# Antibody Fv substitutions at the HupF interface

The target is the hydrogenase assembly protein HupF from Ktedonobacterales.

Target sequence: MSKQQCHRNDEHCITCSDEAWPGRILTIDSEAGLAIVQAEQADEEAEVDITLLDQIEPGTQVLVHGGVAISTLEDVLE

Starting Fv, numbered sequentially along each chain: VH: EVQLVQSGAEVKKPGSSVKVSCKASGYTVSNYETHWVRQAPGQSLEWIGYIFAFLGLIDYNQKFKNRATLTVDNPTNTAYMELSSLRSEDTAFYYCVNERNLIDYWGQGTLVTVSS VL: DIQLTQSPSTLSASVGDRVTITCRASESISYSRDSLITWFQQKPGKAPKLLMYALSILASGVPSRFSGSGSGTEFTLTISSLQPDDFATYYCQQNRNSRWSFGQGTKVEVK

Predicted complex (target, then binder):
């Protein structure tokens, strides 16, 4: 599985930001505890650690911080 | 339960504007994506755009970007789609769609008829 | 933007037939060998109804005779044994970056 990663010093890269960013899960590797996540605000993807979340599926919207999915958007908003 | 109730049918003249409302119940409309889709009678589905008000995200199909405006009114929990400079080919059913993690709920549709 | 083309545009079938509808994308929508294609069913005078999402996940209440598959630019919806309730128009949809595209539809009709 190939992934796109944001390079250091790319000031316009949402997925490399120190701020949390919203994304949508595209694919899940359950054994590795990883997912490819599409940023909601840009045509960017990142590999994200999903081990903090249970029972998510492709299409789930998440909040990502520091390369980790820290919550689903549904949980944050509701 | 999630429910989307749209405003009633409208008859419009060419060159005018229409604003279709979509009142949501069972959820907070600004917290999810609201998409707008239209379908001319006997034709296929056509995406107009979406708004995710909490995240400040709005995007449009290129075809409509200069004529369509999507908004959300939080106090009334209502989404709006306004289409300006109407033409006869804009005659269609207009749907609002609440999308939640690829699962979607459709309003009942609003027929907009554009004729002289 | 990604354009979707369905085939056939119209399909005549009998109850019990196996029905396959194809959706072809103008560019690949597979990000890591998985695809986020959605299928809708629409009957006359009604709004489209969600049938299947994330390529192959059935929406609530949708019977198991419906299945989805595909990758890259070609995706299929299959009805293993057509039932009277299945005569309808079917649309595929993609949602990359929350920008939606629909196929032009496939009408499944009697005979």
């Amino acid at each position: 599985m190939s992934k796109q990663q944001c390079h250091r010093n790319d000031e316009h890269c949402i997925t490399c930001s120190d701020e949390a960013w919203p994304g949508r899960i595209l694919t899940i590797d359950s054994e590795a505890g990883l997912a490819i996540v599409q940023a909601e605000q840009a045509d960017e993807e990142a590999e994200v650690d999903i081990t903090l979340l249970d029972q998510i599926e492709p299409g789930t919207q998440v909040l990502v911080h520091g390369g980790v999915a820290i919550s689903t958007l549904e949980d944050v908003l509701e | 339960e999630v429910q989307l109730v749209q405003s009633g049918a409208e008859v419009k003249k060419p060159g005018s504007s229409v604003k279709v409302s979509c009142k949501a119940s069972g959820y907070t409309v600004s917290n999810y994506e609201t998409h707008w889709v239209r379908q001319a009678p006997g034709q296929s589905l056509e995406w107009i755009g979406y708004i995710f008000a909490f995240l400040g995200l709005i995007d449009y199909n290129q075809k409509f970007k200069n004529r369509a405006t999507l908004t959300v009114d939080n106090p009334t929990n209502t989404a709006y789609m306004e289409l300006s400079s109407l033409r006869s080919e804009d005659t269609a059913f207009y749907y609002c769609v609440n999308e939640r993690n690829l699962i979607d709920y459709w309003g009942q549709g609003t027929l907009v008829t554009v004729s002289s | 933007d990604i354009q979707l083309t369905q085939s056939p545009s119209t399909l005549s079938a009998s109850v019990g037939d196996r029905v396959t509808i194809t959706c072809r994308a103008s560019e690949s929508i597979s990000y890591s060998r998985d695809s986020l294609i959605t299928w809708f069913q629409q009957k006359p005078g009604k709004a489209p109804k969600l049938l299947m999402y994330a390529l192959s996940i059935l929406a609530s209440g949708v019977p198991s005779r419906f299945s989805g598959s595909g990758s890259g630019t070609e995706f299929t919806l299959t009805i293993s044994s057509l039932q009277p309730d299945d005569f309808a128009t079917y649309y595929c949809q993609q949602n990359r970056n929350s920008r939606w595209s629909f196929g032009q539809g496939t009408k499944v009709e009697v005979k």

All the structures and binding effects below are computed predictions, not measurements.

## Trial 1: light Y31H + light Y53F

Predicted affinity for the target after light Y31H + light Y53F: sharply reduced. In the starting design, our first incumbent, light Tyr31 in CDR-L1 rests against target Glu45, while light Tyr53 in the framework both contacts and hydrogen-bonds to target Glu57. Histidine offers a smaller ring, and phenylalanine lacks the hydroxyl that can donate to a carboxylate. Losing that bond is a plausible cost, but the variant has no reliable pose and the two substitutions cannot be separated.

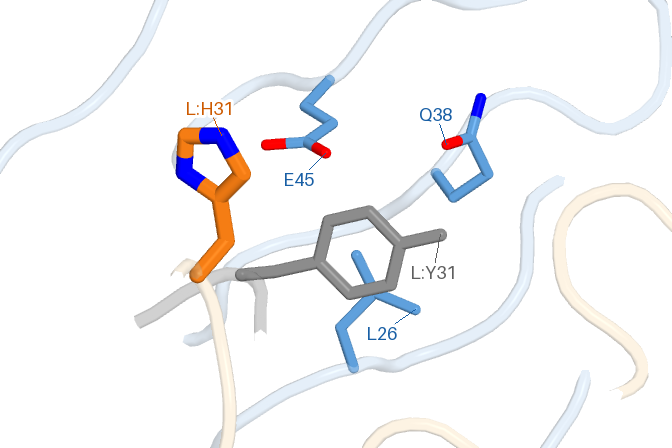
Light Y31H laid onto the earlier design's pose near target Leu26, Gln38 and Glu45, with the old side chain gray, the new one orange and target residues blue. Dashes in these pictures mark polar contacts in a single prediction; the text follows the consensus of the predictions, so the two can differ.

## Trial 2: heavy L55I + light Y31W

The heavy L55I + light Y31W variant, modelled in complex with the target, is seemingly a weaker binder. Heavy Leu55 in CDR-H2 lies against Pro22 on a target strand. Isoleucine is just as hydrophobic but branches closer to the backbone, so it may fit the proline less well. Tryptophan puts a larger ring where light Tyr31 meets target Glu45. The model cannot place this variant with confidence, and either change could be responsible.

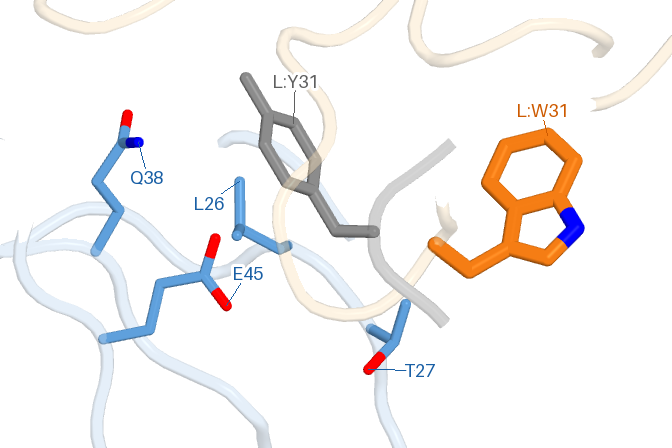
Light Y31W with target Leu26, Thr27, Gln38 and Glu45.

## Trial 3: heavy F52L + heavy N101L

Relative to the incumbent, heavy F52L + heavy N101L is predicted to bind far worse. Heavy Phe52 in CDR-H2 contacts Leu73 on a target helix. Heavy Asn101 in CDR-H3 sits against target Thr60 and hydrogen-bonds to the backbone of target Gln61. A leucine side chain cannot make that bond, and it offers less surface than phenylalanine. Both are reasonable suspects, though no dependable pose emerges.

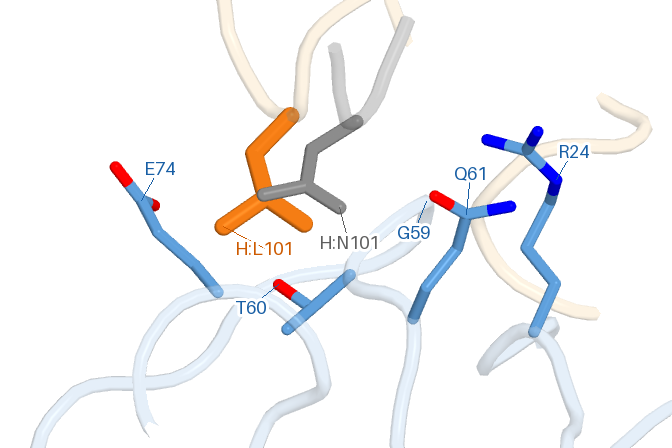
Heavy N101L laid onto the earlier design's pose near target Arg24, Thr60 and Gln61.

## Trial 4: heavy E99M

Computed affinity for the target after heavy E99M: much reduced. Heavy Glu99 in CDR-H3 forms a salt bridge with Arg24 on a target strand. Methionine has similar reach but no charge, so it cannot pair with the arginine. The new pose is uncertain, but with only one substitution involved, it is fair to infer that this position wants its negative charge.

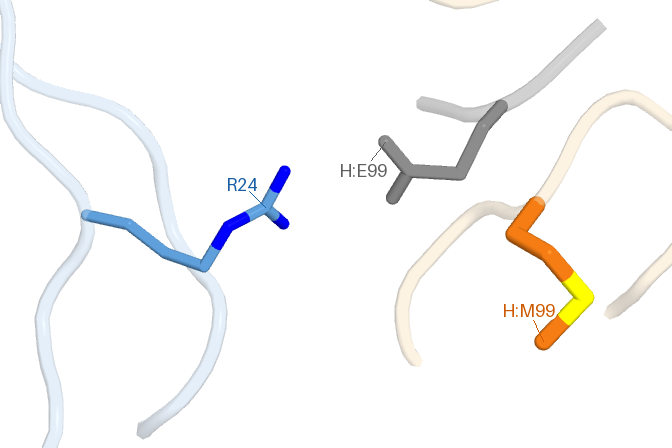
Heavy E99M beside target Arg24.

## Trial 5: heavy F52L + heavy L55N

Modelled with the target, the heavy F52L + heavy L55N variant appears to be a much weaker binder. This alters two hydrophobic CDR-H2 contacts at once, shrinking the side chain against target Leu73 and placing a polar amide against target Pro22. Proline's ring offers an amide no hydrogen-bond partner. There is no trustworthy pose, and since F52L again has company, its own effect remains unknown.

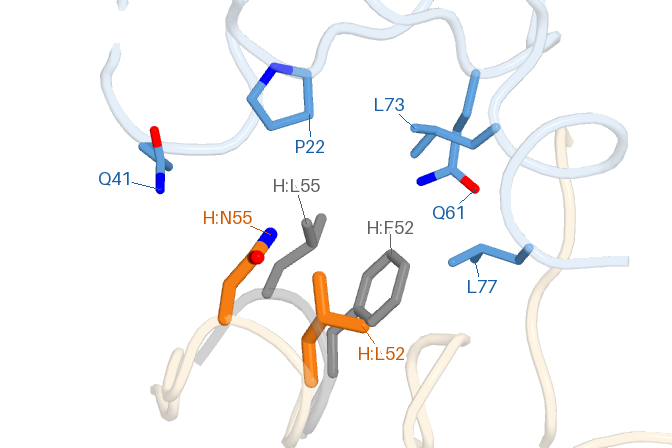
Heavy F52L + heavy L55N laid onto the earlier design's pose near target Pro22, Leu73 and Leu77.

## Trial 6: heavy Y32F + heavy E99M

Compared with the incumbent, heavy Y32F + heavy E99M probably binds far worse, by the prediction. Heavy Tyr32 in CDR-H1 hydrogen-bonds to target Glu78. Phenylalanine removes its hydroxyl, while methionine again removes the charge facing target Arg24, and the complex does not settle into a clear pose. E99M already produces a large predicted drop alone, so this trial says little about heavy position 32.

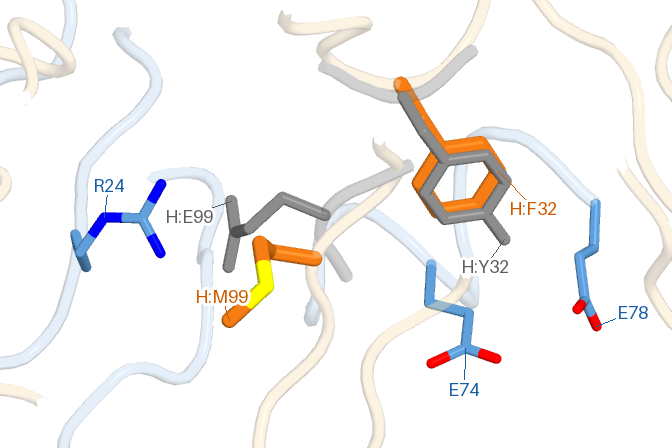
Heavy Y32F + heavy E99M with target Arg24, Glu74 and Glu78.

## Trial 7: light Y53N + light S98K

Predicted affinity for the target after light Y53N + light S98K: greatly reduced. Asparagine can hydrogen-bond, but may be too short to reach target Glu57 as light Tyr53 does. Light Ser98 in CDR-L3 only grazes target Arg24 and Glu40. A lysine there could pair with the glutamate, but could also crowd and repel the arginine. Without a reliable pose these remain guesses, although both variants that replace light Tyr53 fare badly.

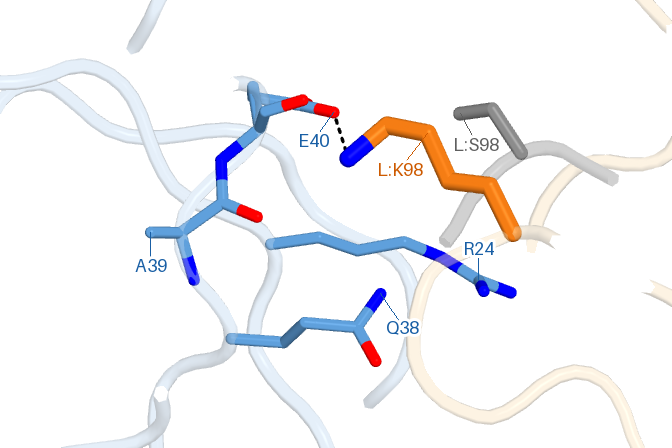
Light S98K near target Arg24, Gln38 and Glu40.

## Trial 8: light L36V + light R96S

The light L36V + light R96S variant looks like a weaker binder in the modelled complex. Light Leu36 in CDR-L1 touches target Leu26, and light Arg96 in CDR-L3 makes a salt bridge with Asp43 in a target loop. Both replacements are shorter and may simply fall short of their partners. The pose is too uncertain to check this, and neither substitution is isolated.

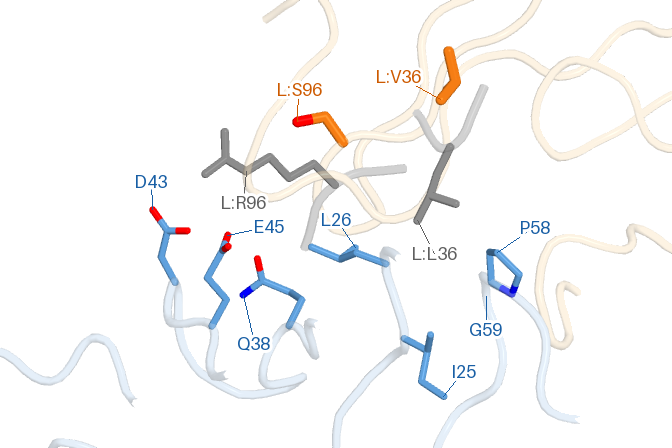
Light L36V + light R96S with target Leu26, Asp43 and Glu45.

## Trial 9: heavy F54L

Relative to the incumbent, heavy F54L is expected to bind worse. Heavy Phe54 in CDR-H2 lies against Leu77 on the target helix. Leucine keeps the hydrophobic character but gives up the broad, flat ring. No firm pose is available, yet this lone substitution suggests that size or shape matters here as well as hydrophobicity.

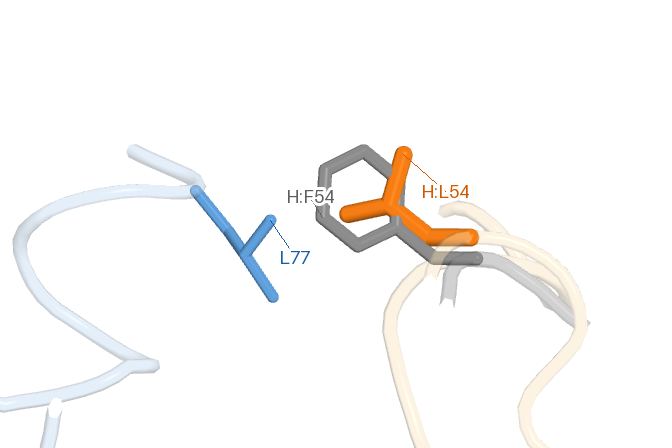
Heavy F54L beside target Leu77.

## Trial 10: heavy Y32Q

Computed affinity for the target after heavy Y32Q: improved. The hydrogen bond from heavy Tyr32 to target Glu78 disappears, and the glutamine makes no persistent target contact, so the contacts do not explain the gain. The bond is evidently dispensable in the model, perhaps because Glu78 is the target's last residue and likely to be mobile. Heavy Y32Q is carried forward as the new incumbent.

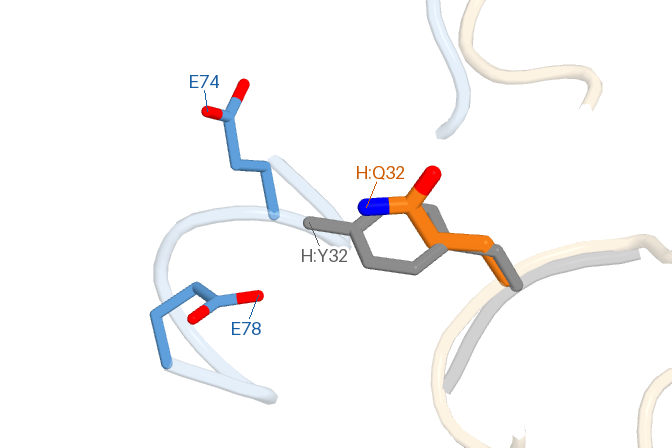
Heavy Y32Q near target Glu74 and Glu78.

## Trial 11: heavy T34S + heavy L57F

The heavy T34S + heavy L57F variant, modelled in complex with the target, is seemingly a stronger binder. Heavy position 34 in CDR-H1 has no lasting target contact as either threonine or serine. In CDR-H2, heavy Leu57 lies against target Glu40 and Gln41, and phenylalanine keeps both contacts while also reaching target Pro22.

Elsewhere, heavy Tyr50 gains a hydrogen bond to target Gln41, heavy Arg100 a salt bridge with target Glu78, and light Asp34 a contact with target Pro58. Aromatic rings sit well against proline, which makes L57F an appealing explanation, but an indirect effect of T34S cannot be excluded. Both substitutions join the incumbent.

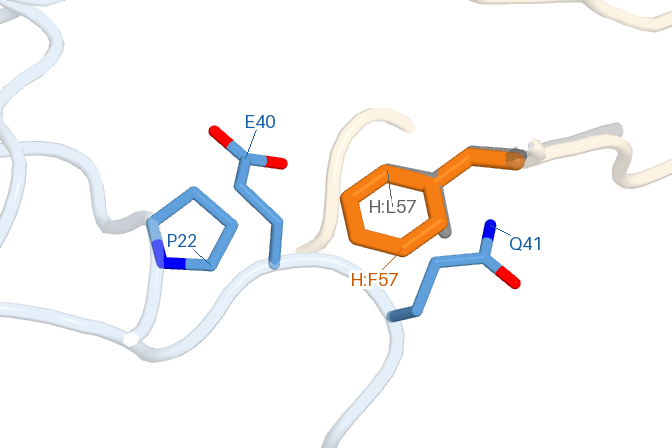
Heavy L57F with target Pro22, Glu40 and Gln41.

## Trial 12: light R96Y

Relative to the incumbent, light R96Y is predicted to bind better. In the incumbent, light Arg96 pairs with target Glu45, having switched from Asp43. Tyrosine gives up the salt bridge and hydrogen-bonds to target Asp43.

CDR-L1 shifts too. Light Ser32 now contacts target Leu26 and hydrogen-bonds to target Glu45, and light Ser35 bonds to the backbone of target Leu26. Light Tyr31 leaves target Leu26, and light Asp34 leaves target Thr27 and Pro58. The gain may come from this rearrangement as much as from the tyrosine's own bond. Taken with the serine in trial 8, it suggests that reach could matter more than charge here. R96Y is kept.

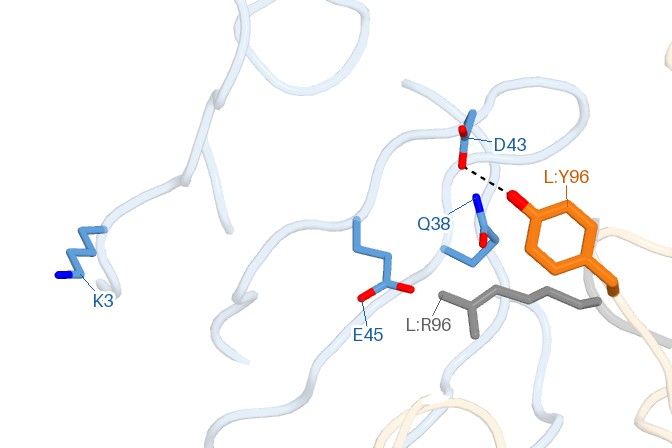
Light R96Y near target Gln38, Asp43 and Glu45.

## Trial 13: light Y31S

Predicted affinity for the target after light Y31S: essentially unchanged. By now light Tyr31 only brushes target Thr27, and serine makes no consistent contact. Light Ala54 picks up a contact with target Pro58, and light Ser98 a hydrogen bond to target Glu40, with no net benefit. The ring seems to contribute little in this background. That hints that the partner substitutions mattered more in trials 1 and 2, although Tyr31 sat differently then. The incumbent stays.

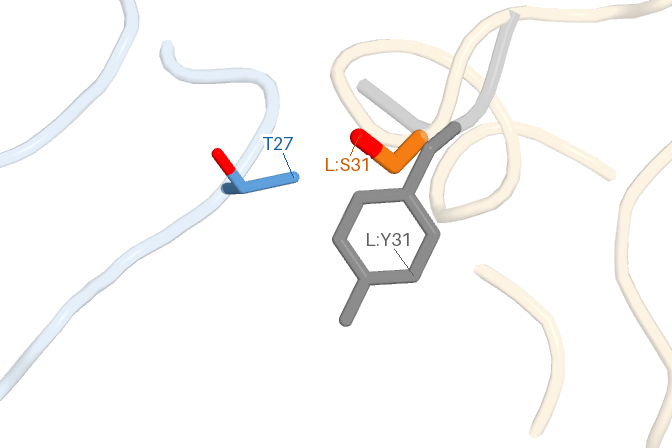
Light Y31S beside target Thr27.

## Trial 14: heavy L55S

In the modelled complex, the heavy L55S variant appears to be a far weaker binder. Serine loses the contact that heavy Leu55 makes with target Pro22. Heavy Phe52 also comes away from target Leu77, and light Leu36 from target Arg24.

New contacts do not compensate: the heavy Ile58 backbone bonds to target Gln41, and light Tyr96 and the light Asn97 backbone engage target Gln38. Leu55 probably helps seat the hydrophobic part of CDR-H2, which also fits the poorer predictions for the pairs containing isoleucine or asparagine here. The incumbent keeps its leucine.

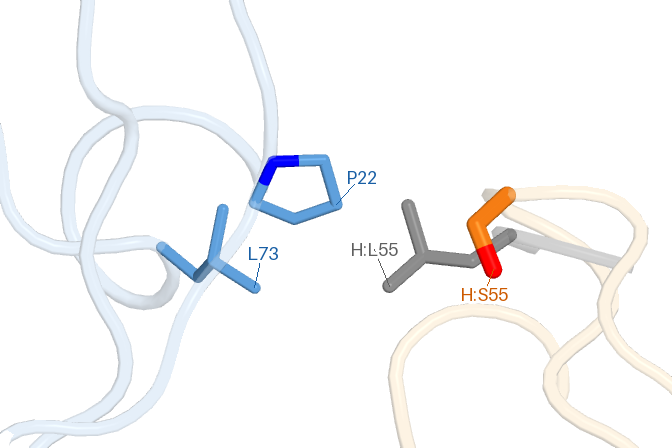
Heavy L55S with target Pro22 and Leu73.

## Trial 15: heavy D59L

Compared with the incumbent, heavy D59L is expected to bind about the same. Heavy Asp59 in CDR-H2 makes only glancing contact with target Gln41, and so does leucine. The position is probably too peripheral for a swap from charged to hydrophobic to matter. The substitution is not adopted.

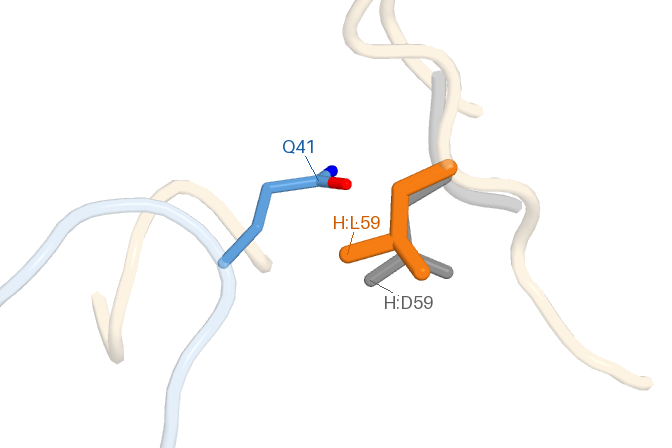
Heavy D59L beside target Gln41.

## Trial 16: light L36Q

Computed affinity for the target after light L36Q: about the same. Light Leu36 contacts target Arg24 and Leu26. Glutamine keeps the Leu26 contact, drops Arg24, and hydrogen-bonds to the backbone of target Ile25 and Leu26.

Meanwhile, light Ser35 loses its own bond to that backbone and its contact with target Pro58. Light Tyr96 trades its bond to target Asp43 for contacts with target Leu26 and Gln38, and light Tyr31 returns to target Glu45. The gains and losses seem to cancel, and the incumbent stands.

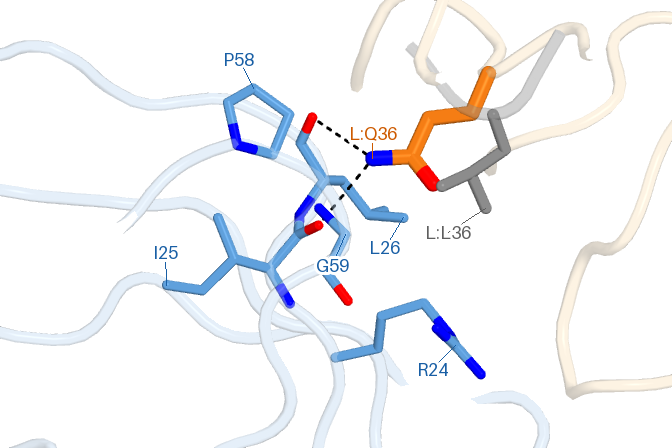
Light L36Q with target Arg24, Ile25 and Leu26.

## The final design

The best design overall is the one from trial 12, carrying heavy Y32Q + heavy T34S + heavy L57F + light R96Y. It is predicted to bind far better than the starting Fv, and its interface is modelled with confidence.

Final Fv: VH: EVQLVQSGAEVKKPGSSVKVSCKASGYTVSNQESHWVRQAPGQSLEWIGYIFAFLGFIDYNQKFKNRATLTVDNPTNTAYMELSSLRSEDTAFYYCVNERNLIDYWGQGTLVTVSS VL: DIQLTQSPSTLSASVGDRVTITCRASESISYSRDSLITWFQQKPGKAPKLLMYALSILASGVPSRFSGSGSGTEFTLTISSLQPDDFATYYCQQNYNSRWSFGQGTKVEVK

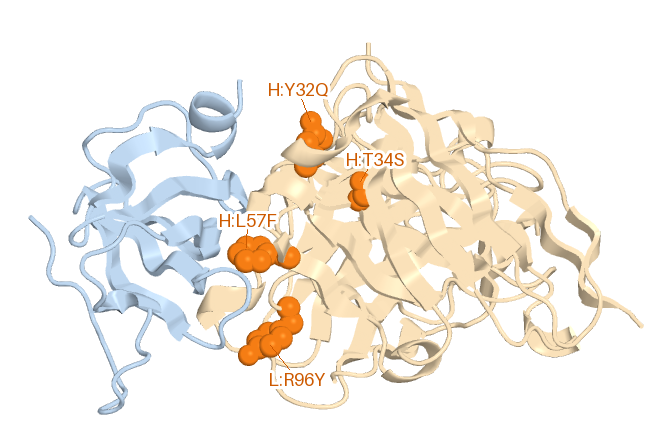
The whole final complex, with the target pale blue, the binder pale orange and the side chains that differ from the start as orange spheres.

## What HupF wants from a binder

The predictions favor large hydrophobic side chains in CDR-H2. Heavy Phe52 and Phe54 cover the target helix at Leu73 and Leu77, while heavy Leu55 and Phe57 meet target Pro22. Single substitutions support keeping Phe54 and Leu55; the evidence for Phe52 and Phe57 comes only from pairs.

They also favor an acid at heavy position 99, facing target Arg24. Heavy Glu33 pairs with the same arginine, and heavy Arg100 with target Glu74, though neither is tested. Heavy Asn101, bonded to the target Gln61 backbone, looks worth keeping on paired evidence.

On the light chain, the model favors hydrogen-bond donors with enough reach for the target's acids: Tyr96 for Asp43 and, less certainly, Tyr53 for Glu57. Light position 36 accepts leucine or glutamine against target Leu26. Light 31 and heavy 59 tolerate the single changes tried in the later designs, and heavy 32 does better as glutamine, with no steady target contact.

The predictions argue against shrinking the CDR-H2 hydrophobic residues, putting a small polar side chain at heavy 55, or neutralizing heavy Glu99. An extra hydrogen bond is no guarantee of better predicted binding, especially when it displaces a neighbor's.